The target is an acetyltransferase from Chloroflexota.

Target sequence: MIAEVVIRPMTPADVAEAKLMMLTVSAGIFAPHHPAAAFINHYGPALGDVDDFQRHYGPPGGLFLVATDGATIIGTGAMRRLDDATAELRRMWLLPAYHGRGIGYRLIQELFTFARAAGYRRVRLSTSNVQQQAIRFYERLGFYRIPRYRETDDEVFMEIGLGSGE

Starting minibinder sequence: SEKISAETFAKLLRRLMKRVPKEKAADVLIIIIKGVDDSEHLVEIYFYVLQSGLFSREEIRELAAALRETSDFSDYIRKKFLSN

A model of the two together, with the target as the first chain:
Amino acid sequence: MIAEVVIRPMTPADVAEAKLMMLTVSAGIFAPHHPAAAFINHYGPALGDVDDFQRHYGPPGGLFLVATDGATIIGTGAMRRLDDATAELRRMWLLPAYHGRGIGYRLIQELFTFARAAGYRRVRLSTSNVQQQAIRFYERLGFYRIPRYRETDDEVFMEIGLGSGE
Amino acid sequence: SEKISAETFAKLLRRLMKRVPKEKAADVLIIIIKGVDDSEHLVEIYFYVLQSGLFSREEIRELAAALRETSDFSDYIRKKFLSN
Repeated sequence: MIAEVVIRPMTPADVAEAKLMMLTVSAGIFAPHHPAAAFINHYGPALGDVDDFQRHYGPPGGLFLVATDGATIIGTGAMRRLDDATAELRRMWLLPAYHGRGIGYRLIQELFTFARAAGYRRVRLSTSNVQQQAIRFYERLGFYRIPRYRETDDEVFMEIGLGSGE
Repeated sequence: SEKISAETFAKLLRRLMKRVPKEKAADVLIIIIKGVDDSEHLVEIYFYVLQSGLFSREEIRELAAALRETSDFSDYIRKKFLSN
């Protein structure tokens, strides 16, 4: 029997493996030839929001999901509050071996369901301009480009409306 | 003896794995994992497995389990990522 991928809320016990998975995927995109330990030391501190995921992504305004294949975390996705009408999609990562199986779509649809139930009218995201495949995925879902809403370099900012009246 | 750097280990690993037939790659890595006693080298193997695109879902589960079974890898992850 082939094990099914399970999508569920993150728990404190998941944090270490989730961070390792995110660093592994991001290193493959941004620094594929750098030593892993060096990448972890340099970029791991940028994951402080994952360390404190309950504060940044906890109820009522947020949600942090993991996708698991057996004991292995193979994907993540999170939603947090920007304001009463706007949520932000964050920490969307998926191991390359799991692409093309609809798992990214399942993650984002659960997050949209949450965002609608929480009363948000729109979802925003930012992503590196290097991540063209992700940008096209978001465009196919109906995201459109917007001006930046925070100070970052080389990122694309996008938005989608969640209901009538956009 | 002197430990080789994580960078040198990663380069040697990639060179070795290019010579290994694809169908043997997971078995060879399990042998390597059991023989490596450096936590940073084990993390390099982890990155290689998950980034390379060479391994099936079943092989990724098997290799990740083999890594988690080593105390050096588990201790590294606990030390690096868990708050105390």

All structures and outcomes below are computed predictions, and none has been measured in the lab.

## Step 1: Y46I

Tyr46, on the binder's third helix, rests against the target's Leu20 and Thr24. Replacing it with isoleucine seems to diminish predicted affinity severely. The variant has no reliably modelled position on the target, so there are no new contacts to interpret. A likely explanation is that a short, branched side chain cannot cover the surface that the aromatic ring spans. The starting design remains the baseline, meaning the best design so far, on which each new substitution is made.

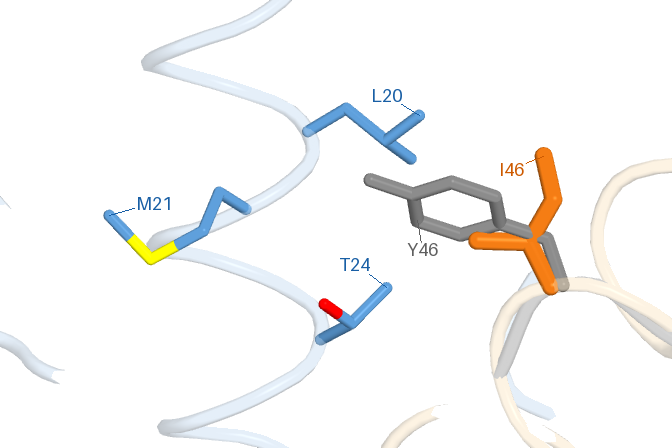
Y46I beside the target's Leu20, Met21 and Thr24, with the old side chain in gray, the new one in orange and target residues in blue. Here and below, any dashes link polar atoms that lie close in one sampled model; the text follows the consensus of the predictions, so the two can differ.

## Step 2: F73H

Histidine replaces Phe73, which sits on the binder's fifth helix and touches the target's Leu20. According to the predictions, F73H appears to compromise binding badly, and no dependable arrangement of the complex emerges. Histidine keeps a flat ring, but it is smaller and much more polar, which probably makes it a poor partner for a leucine side chain. Phe73 stays.

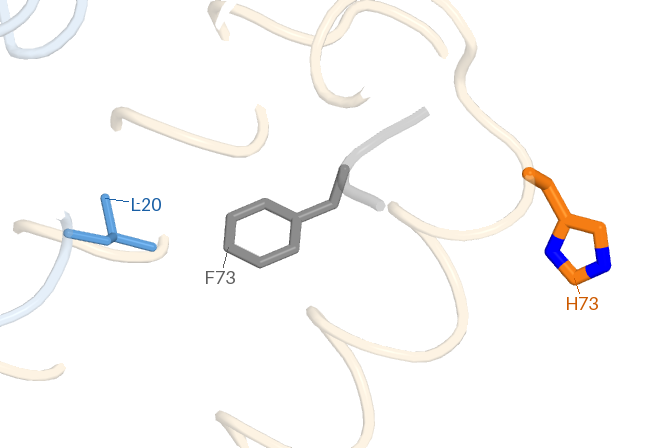
F73H near the target's Leu20, with the variant superimposed on the baseline pose.

## Step 3: F81G

Phe81, further along the binder's fifth helix, lies across the target's Ala16, Lys19, Leu20, Leu23 and Ile40. With F81G, the binder is predicted to grip the target worse.

Glycine only grazes the target's Ala16 and Asp51. The binder's neighboring Leu82 also loses Ala16, although its Arg57 picks up the target's Arg101. Removing the ring presumably uncovers a largely nonpolar patch, and glycine may also loosen the end of the helix. The substitution is dropped.

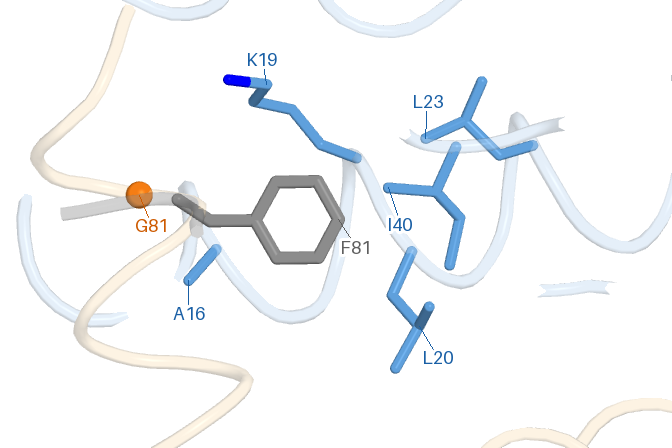
F81G with the target's Ala16, Lys19, Leu20, Leu23 and Ile40.

## Step 4: F73I

This step puts isoleucine in place of the binder's Phe73, whose ring meets the target's Leu20. In short, F73I is a large predicted setback.

Ile73 still reaches Leu20, but the rest of the interface shifts. The binder's Glu40, Tyr46 and Phe81 lose the target's Ala37, Thr24 and Ala16, respectively, while its Phe47 gains Leu20 and Phe81 gains Gly44. A hydrophobic contact with Leu20 is apparently not enough, and the shape of the ring may help hold the surrounding side chains in place. The baseline is unchanged.

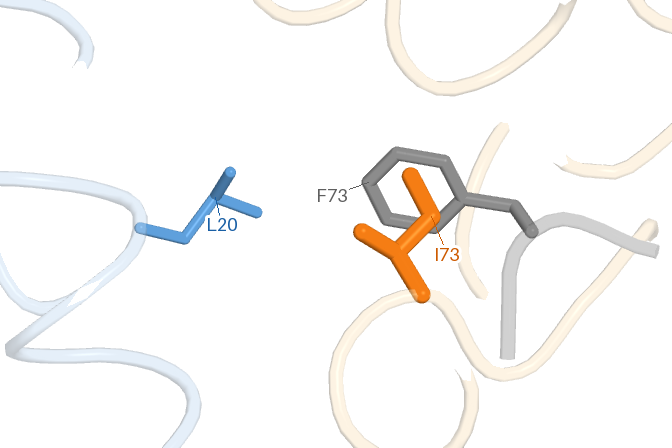
F73I next to the target's Leu20.

## Step 5: F73L

Now leucine takes the place of the binder's Phe73 opposite the target's Leu20. The predicted change in binding is a decrease, though a milder one than with histidine or isoleucine.

Leu73 makes no lasting contact with the target, and the binder's Tyr46 again loses the target's Thr24. The contacts do not explain why leucine fares better than isoleucine, although its greater preference for helices could contribute. Together, these variants suggest that the position needs a large, flat, nonpolar side chain, and Phe73 is retained.

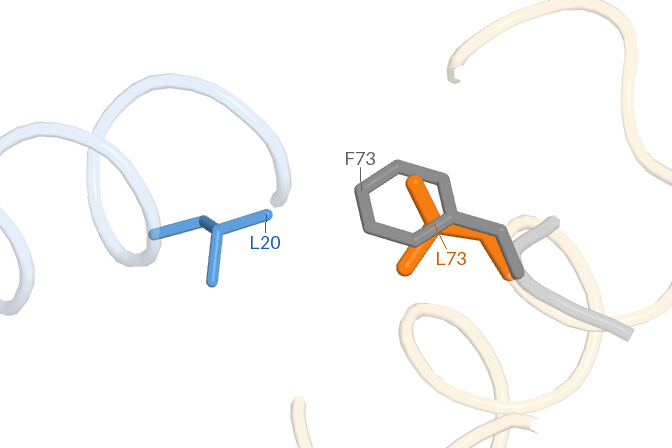
F73L next to the target's Leu20.

## Step 6: F81Y

The binder is altered by F81Y, which adds a hydroxyl to the ring covering the target's Ala16, Lys19, Leu20, Leu23 and Ile40. Its modelled grip loosens as a result.

Tyr81 touches the same residues. As with glycine, the binder's Leu82 lets go of the target's Ala16 and its Arg57 meets the target's Arg101. So little changes that the cause is uncertain, but placing a hydroxyl against a greasy surface may cost it its water without supplying a hydrogen bond in return. The baseline keeps Phe81.

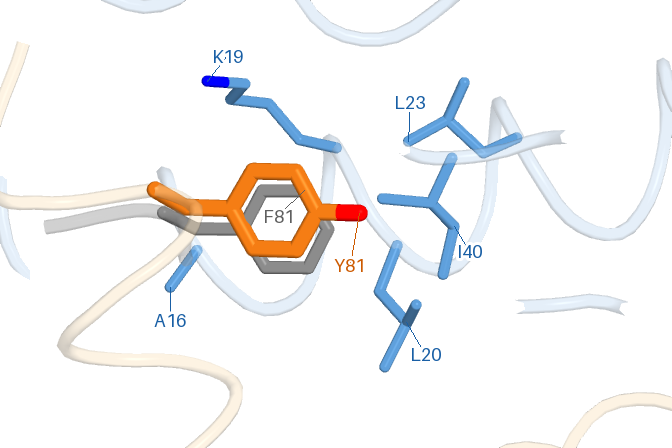
F81Y among the target's Ala16, Lys19, Leu20, Leu23 and Ile40.

## Step 7: F47Y

Phe47, on the binder's third helix, nestles among the target's Leu23, Thr24, Ala27, Ala36 and Ile40. Changing it to tyrosine seems to diminish predicted affinity.

Tyr47 keeps Ala27 and Ala36 and adds Gly28, but leaves Leu23, Thr24 and Ile40. The binder's Gln51 also loses Gly28. New hydrogen bonds from the binder's Glu40 and Tyr76 to the target's Asn41 do not compensate, nor does a contact from its Val43 to the target's Ala37. The hydroxyl probably keeps the ring from settling into its nonpolar site, and F47Y is set aside.

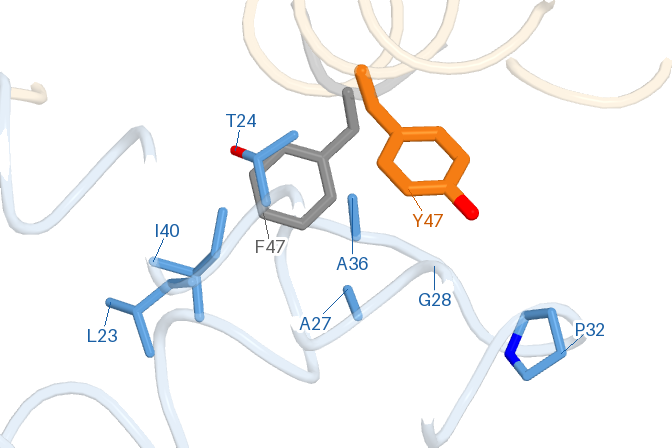
F47Y with nearby target residues, including Leu23, Thr24, Ala27, Gly28, Ala36 and Ile40.

## Step 8: F47L

Here leucine replaces the binder's Phe47, removing the ring from between the target helix bearing Leu23, Thr24 and Ala27 and the one bearing Ala36 and Ile40. Going by the calculation, F47L appears to compromise binding heavily. The binder can no longer be placed on the target with confidence. Leucine may be too small to bridge those helices, and taken with the tyrosine result, this points to a site closely matched to phenylalanine. Phe47 remains.

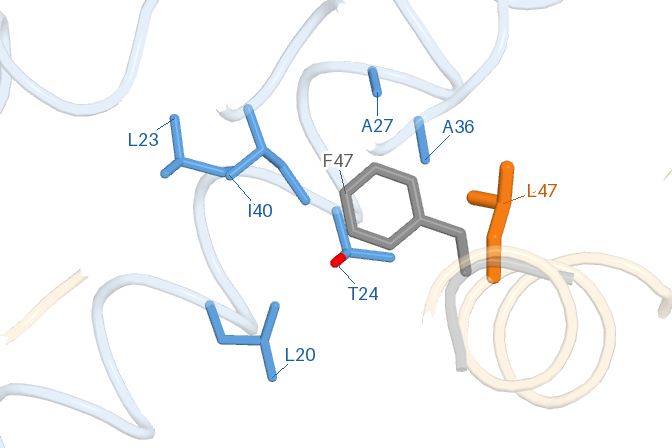
F47L with the target's Leu20, Leu23, Thr24, Ala27, Ala36 and Ile40.

## Step 9: R61V

Arg61, on the binder's fourth helix, lies against the target's Asp69 and forms a salt bridge with it. With R61V, the binder is expected to grip the target better.

Val61 still touches Asp69, without the charge pairing. Elsewhere, the binder's Arg57 gains contact with the target's Arg101, and its Phe47 loses the target's Leu23. These changes do not clearly account for the gain. One possibility is that the salt bridge contributes little once the cost of desolvating and immobilizing arginine is paid, so a compact residue fits more easily. R61V joins the baseline.

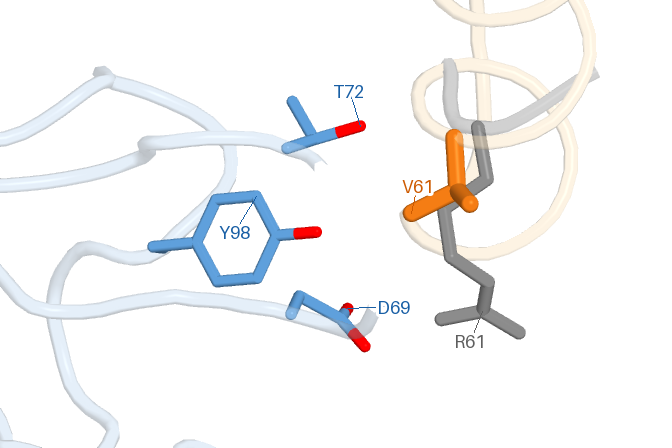
R61V facing the target's Asp69, Thr72 and Tyr98.

## Step 10: V43E

Glutamate replaces Val43, a residue on the binder's third helix that only brushes the target's Ala36 and Ile40. The predicted verdict on V43E is a major setback, with no trustworthy pose for the complex.

Glutamate probably pushes a longer, charged group toward a nonpolar surface, and it may also be repelled by the binder's own Glu40 and Glu44. Light contact therefore need not mean that a position is free to vary. The baseline still carries R61V alone.

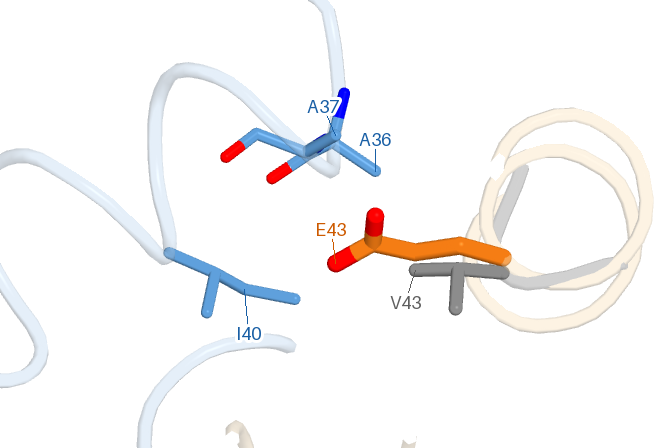
V43E near the target's Ala36, Ala37 and Ile40, with the variant superimposed on the baseline pose.

## Step 11: F81Q

This substitution exchanges the binder's Phe81 for glutamine over the target's Ala16, Lys19, Leu20, Leu23 and Ile40. The computed effect on binding is a decrease.

Gln81 holds on to Ala16 alone. The binder's Glu44 gains a hydrogen bond to the backbone of the target's Ala37, and its Arg57 reaches the target's Ala97, but these do not make up the difference. Glycine, tyrosine and glutamine all fall short here, suggesting that this patch needs both bulk and a fully nonpolar side chain. Phe81 is kept.

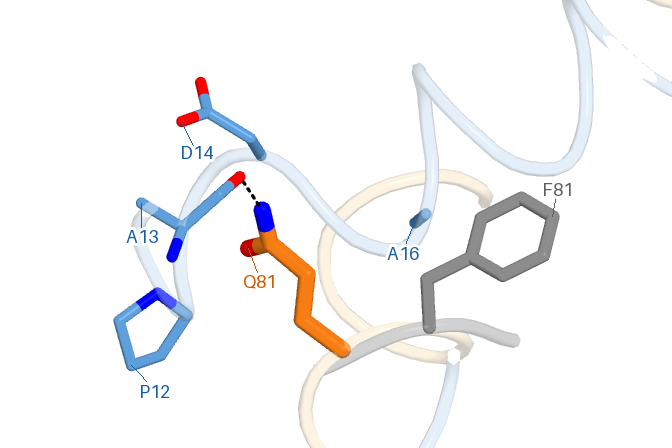
F81Q with the target's Pro12, Ala13, Asp14 and Ala16, with the baseline binder superimposed on the variant's pose.

## Step 12: R57P

In the baseline, Arg57 on the binder's fourth helix touches the target's Tyr98 and the similarly charged Arg101. The binder is altered by R57P, and its predicted grip tightens.

Pro57 keeps both contacts while removing the positive charge beside Arg101, so relief of repulsion is a plausible reason. Its ring also offers Tyr98 a compact nonpolar surface. Proline usually disrupts the middle of a helix but is often accommodated in the first turn, which may be why it is tolerated here. The baseline now carries R57P and R61V.

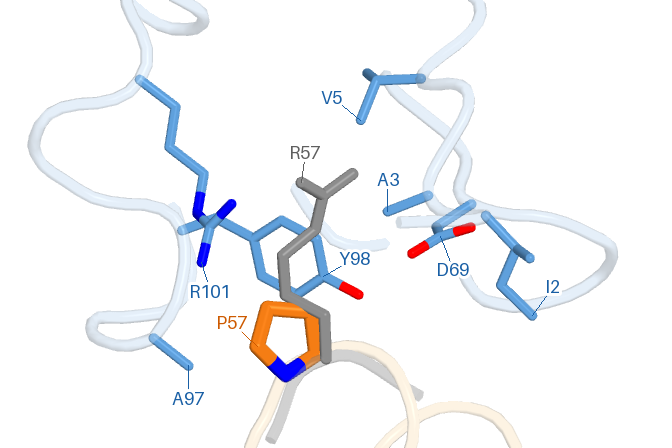
R57P with surrounding target residues, including Asp69, Ala97, Tyr98 and Arg101.

## Step 13: V61T

The binder's Val61, in contact with the target's Asp69, becomes threonine, which has nearly the same shape but a hydroxyl in place of a methyl. V61T seems to leave predicted affinity intact.

Thr61 touches Asp69 too, with no new hydrogen bond evident. The similar showing of valine and threonine suggests that compact size matters more here than strict hydrophobicity. With no clear gain, Val61 stays.

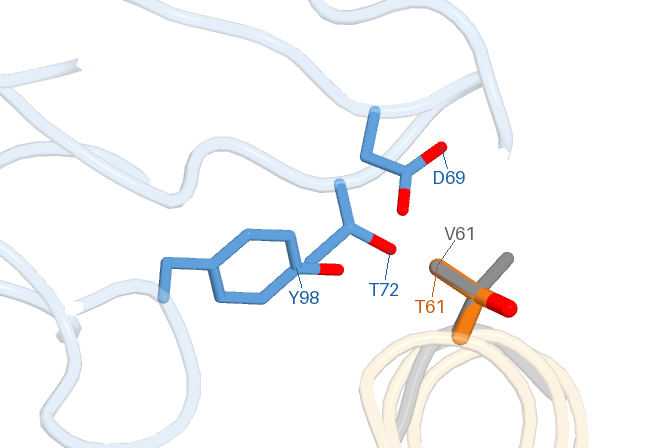
V61T facing the target's Asp69, Thr72 and Tyr98.

## Step 14: Q51M

Gln51, on the binder's third helix, touches the target's Thr24 and Gly28 and hydrogen-bonds to the Thr24 backbone. As modelled, swapping it for methionine appears to boost binding.

Met51 gives up Thr24 and the hydrogen bond, keeps Gly28, and reaches the target's Val25 and Pro96. A flexible nonpolar chain probably suits those neighbors better than an amide does. Other shifts along the helix may contribute as well. The binder's Glu40 gains a hydrogen bond to the target's Asn41, its Val43 meets Ala37, and its Phe47 trades Ile40 for Gly28. Q51M is carried forward with R57P and R61V.

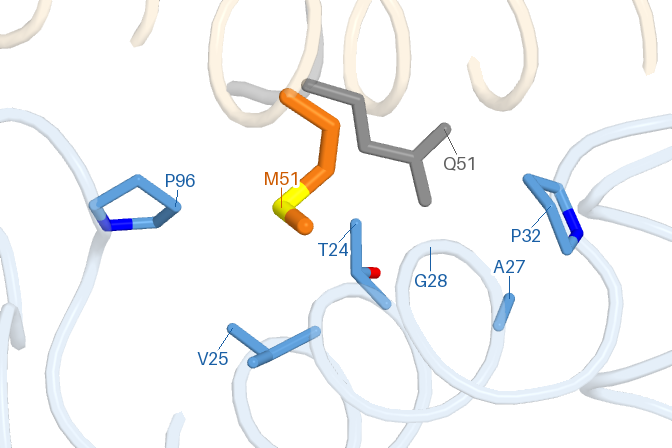
Q51M with the target's Thr24, Val25, Ala27, Gly28, Pro32 and Pro96.

## Step 15: L42A

Leu42 sits on the binder's third helix and has no consistent contact with the target. With L42A, the binder is predicted to grip the target about the same.

Ala42 likewise stays out of the interface, while the binder's Tyr76 gains a contact with the target's Ile40. Alanine favors helices, and the extra bulk of leucine apparently matters little for binding here. The substitution is not adopted.

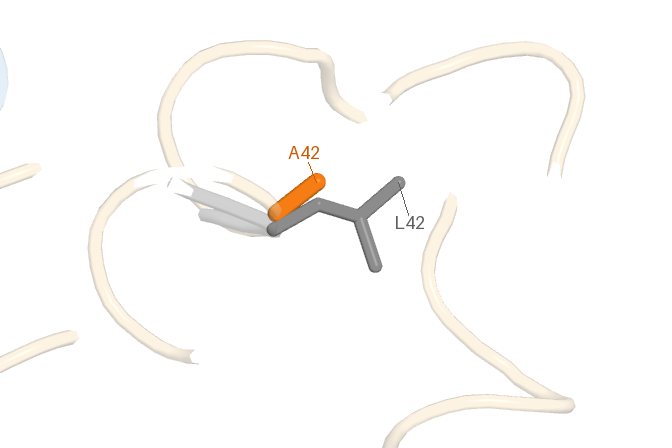
L42A on the binder, with no target residue near enough to be shown.

## What this target wants from a binder

The best design overall combines Q51M, R57P and R61V. It is predicted to bind far better than the starting design, and its interface is modelled with confidence.

Final sequence: SEKISAETFAKLLRRLMKRVPKEKAADVLIIIIKGVDDSEHLVEIYFYVLMSGLFSPEEIVELAAALRETSDFSDYIRKKFLSN

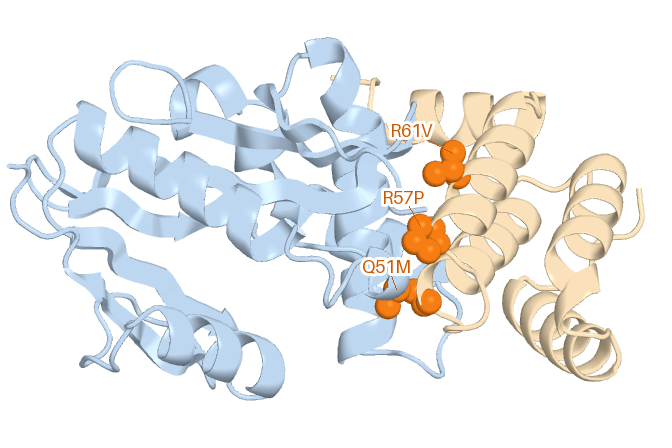
The whole final complex, with the target in pale blue, the binder in pale orange and the substituted side chains Met51, Pro57 and Val61 as orange spheres.

The predictions favor an aromatic core laid over the target helix running from Ala16 to Gly28. The binder's Tyr46 covers Leu20 and Thr24, its Phe47 bridges to Ala36, its Phe73 meets Leu20, and its Phe81 spreads from Ala16 to Leu23. Every replacement tried at these positions lowers predicted binding. Around that core, the final model has hydrogen bonds from the binder's Glu40, Tyr76 and Lys80 to the target's Asn41, and from its Glu44 to the backbone of Ala36 and Ala37. The binder's Arg68 also forms a salt bridge with the target's Glu17. No step tests these polar residues directly.

Toward the target's Val25 and Pro96, the predictions favor a flexible nonpolar side chain such as methionine at binder position 51. They also favor compact, uncharged residues on the binder's fourth helix, with proline at 57 beside the target's Tyr98 and Arg101, and valine or threonine at 61 beside its Asp69. They argue against replacing the core rings with smaller side chains, adding a hydroxyl at 47 or 81, putting glutamate at 43, or keeping a positive charge next to the target's Arg101. At positions 51 and 61, they favor side chains that seem to fit better even at the cost of a hydrogen bond or a salt bridge.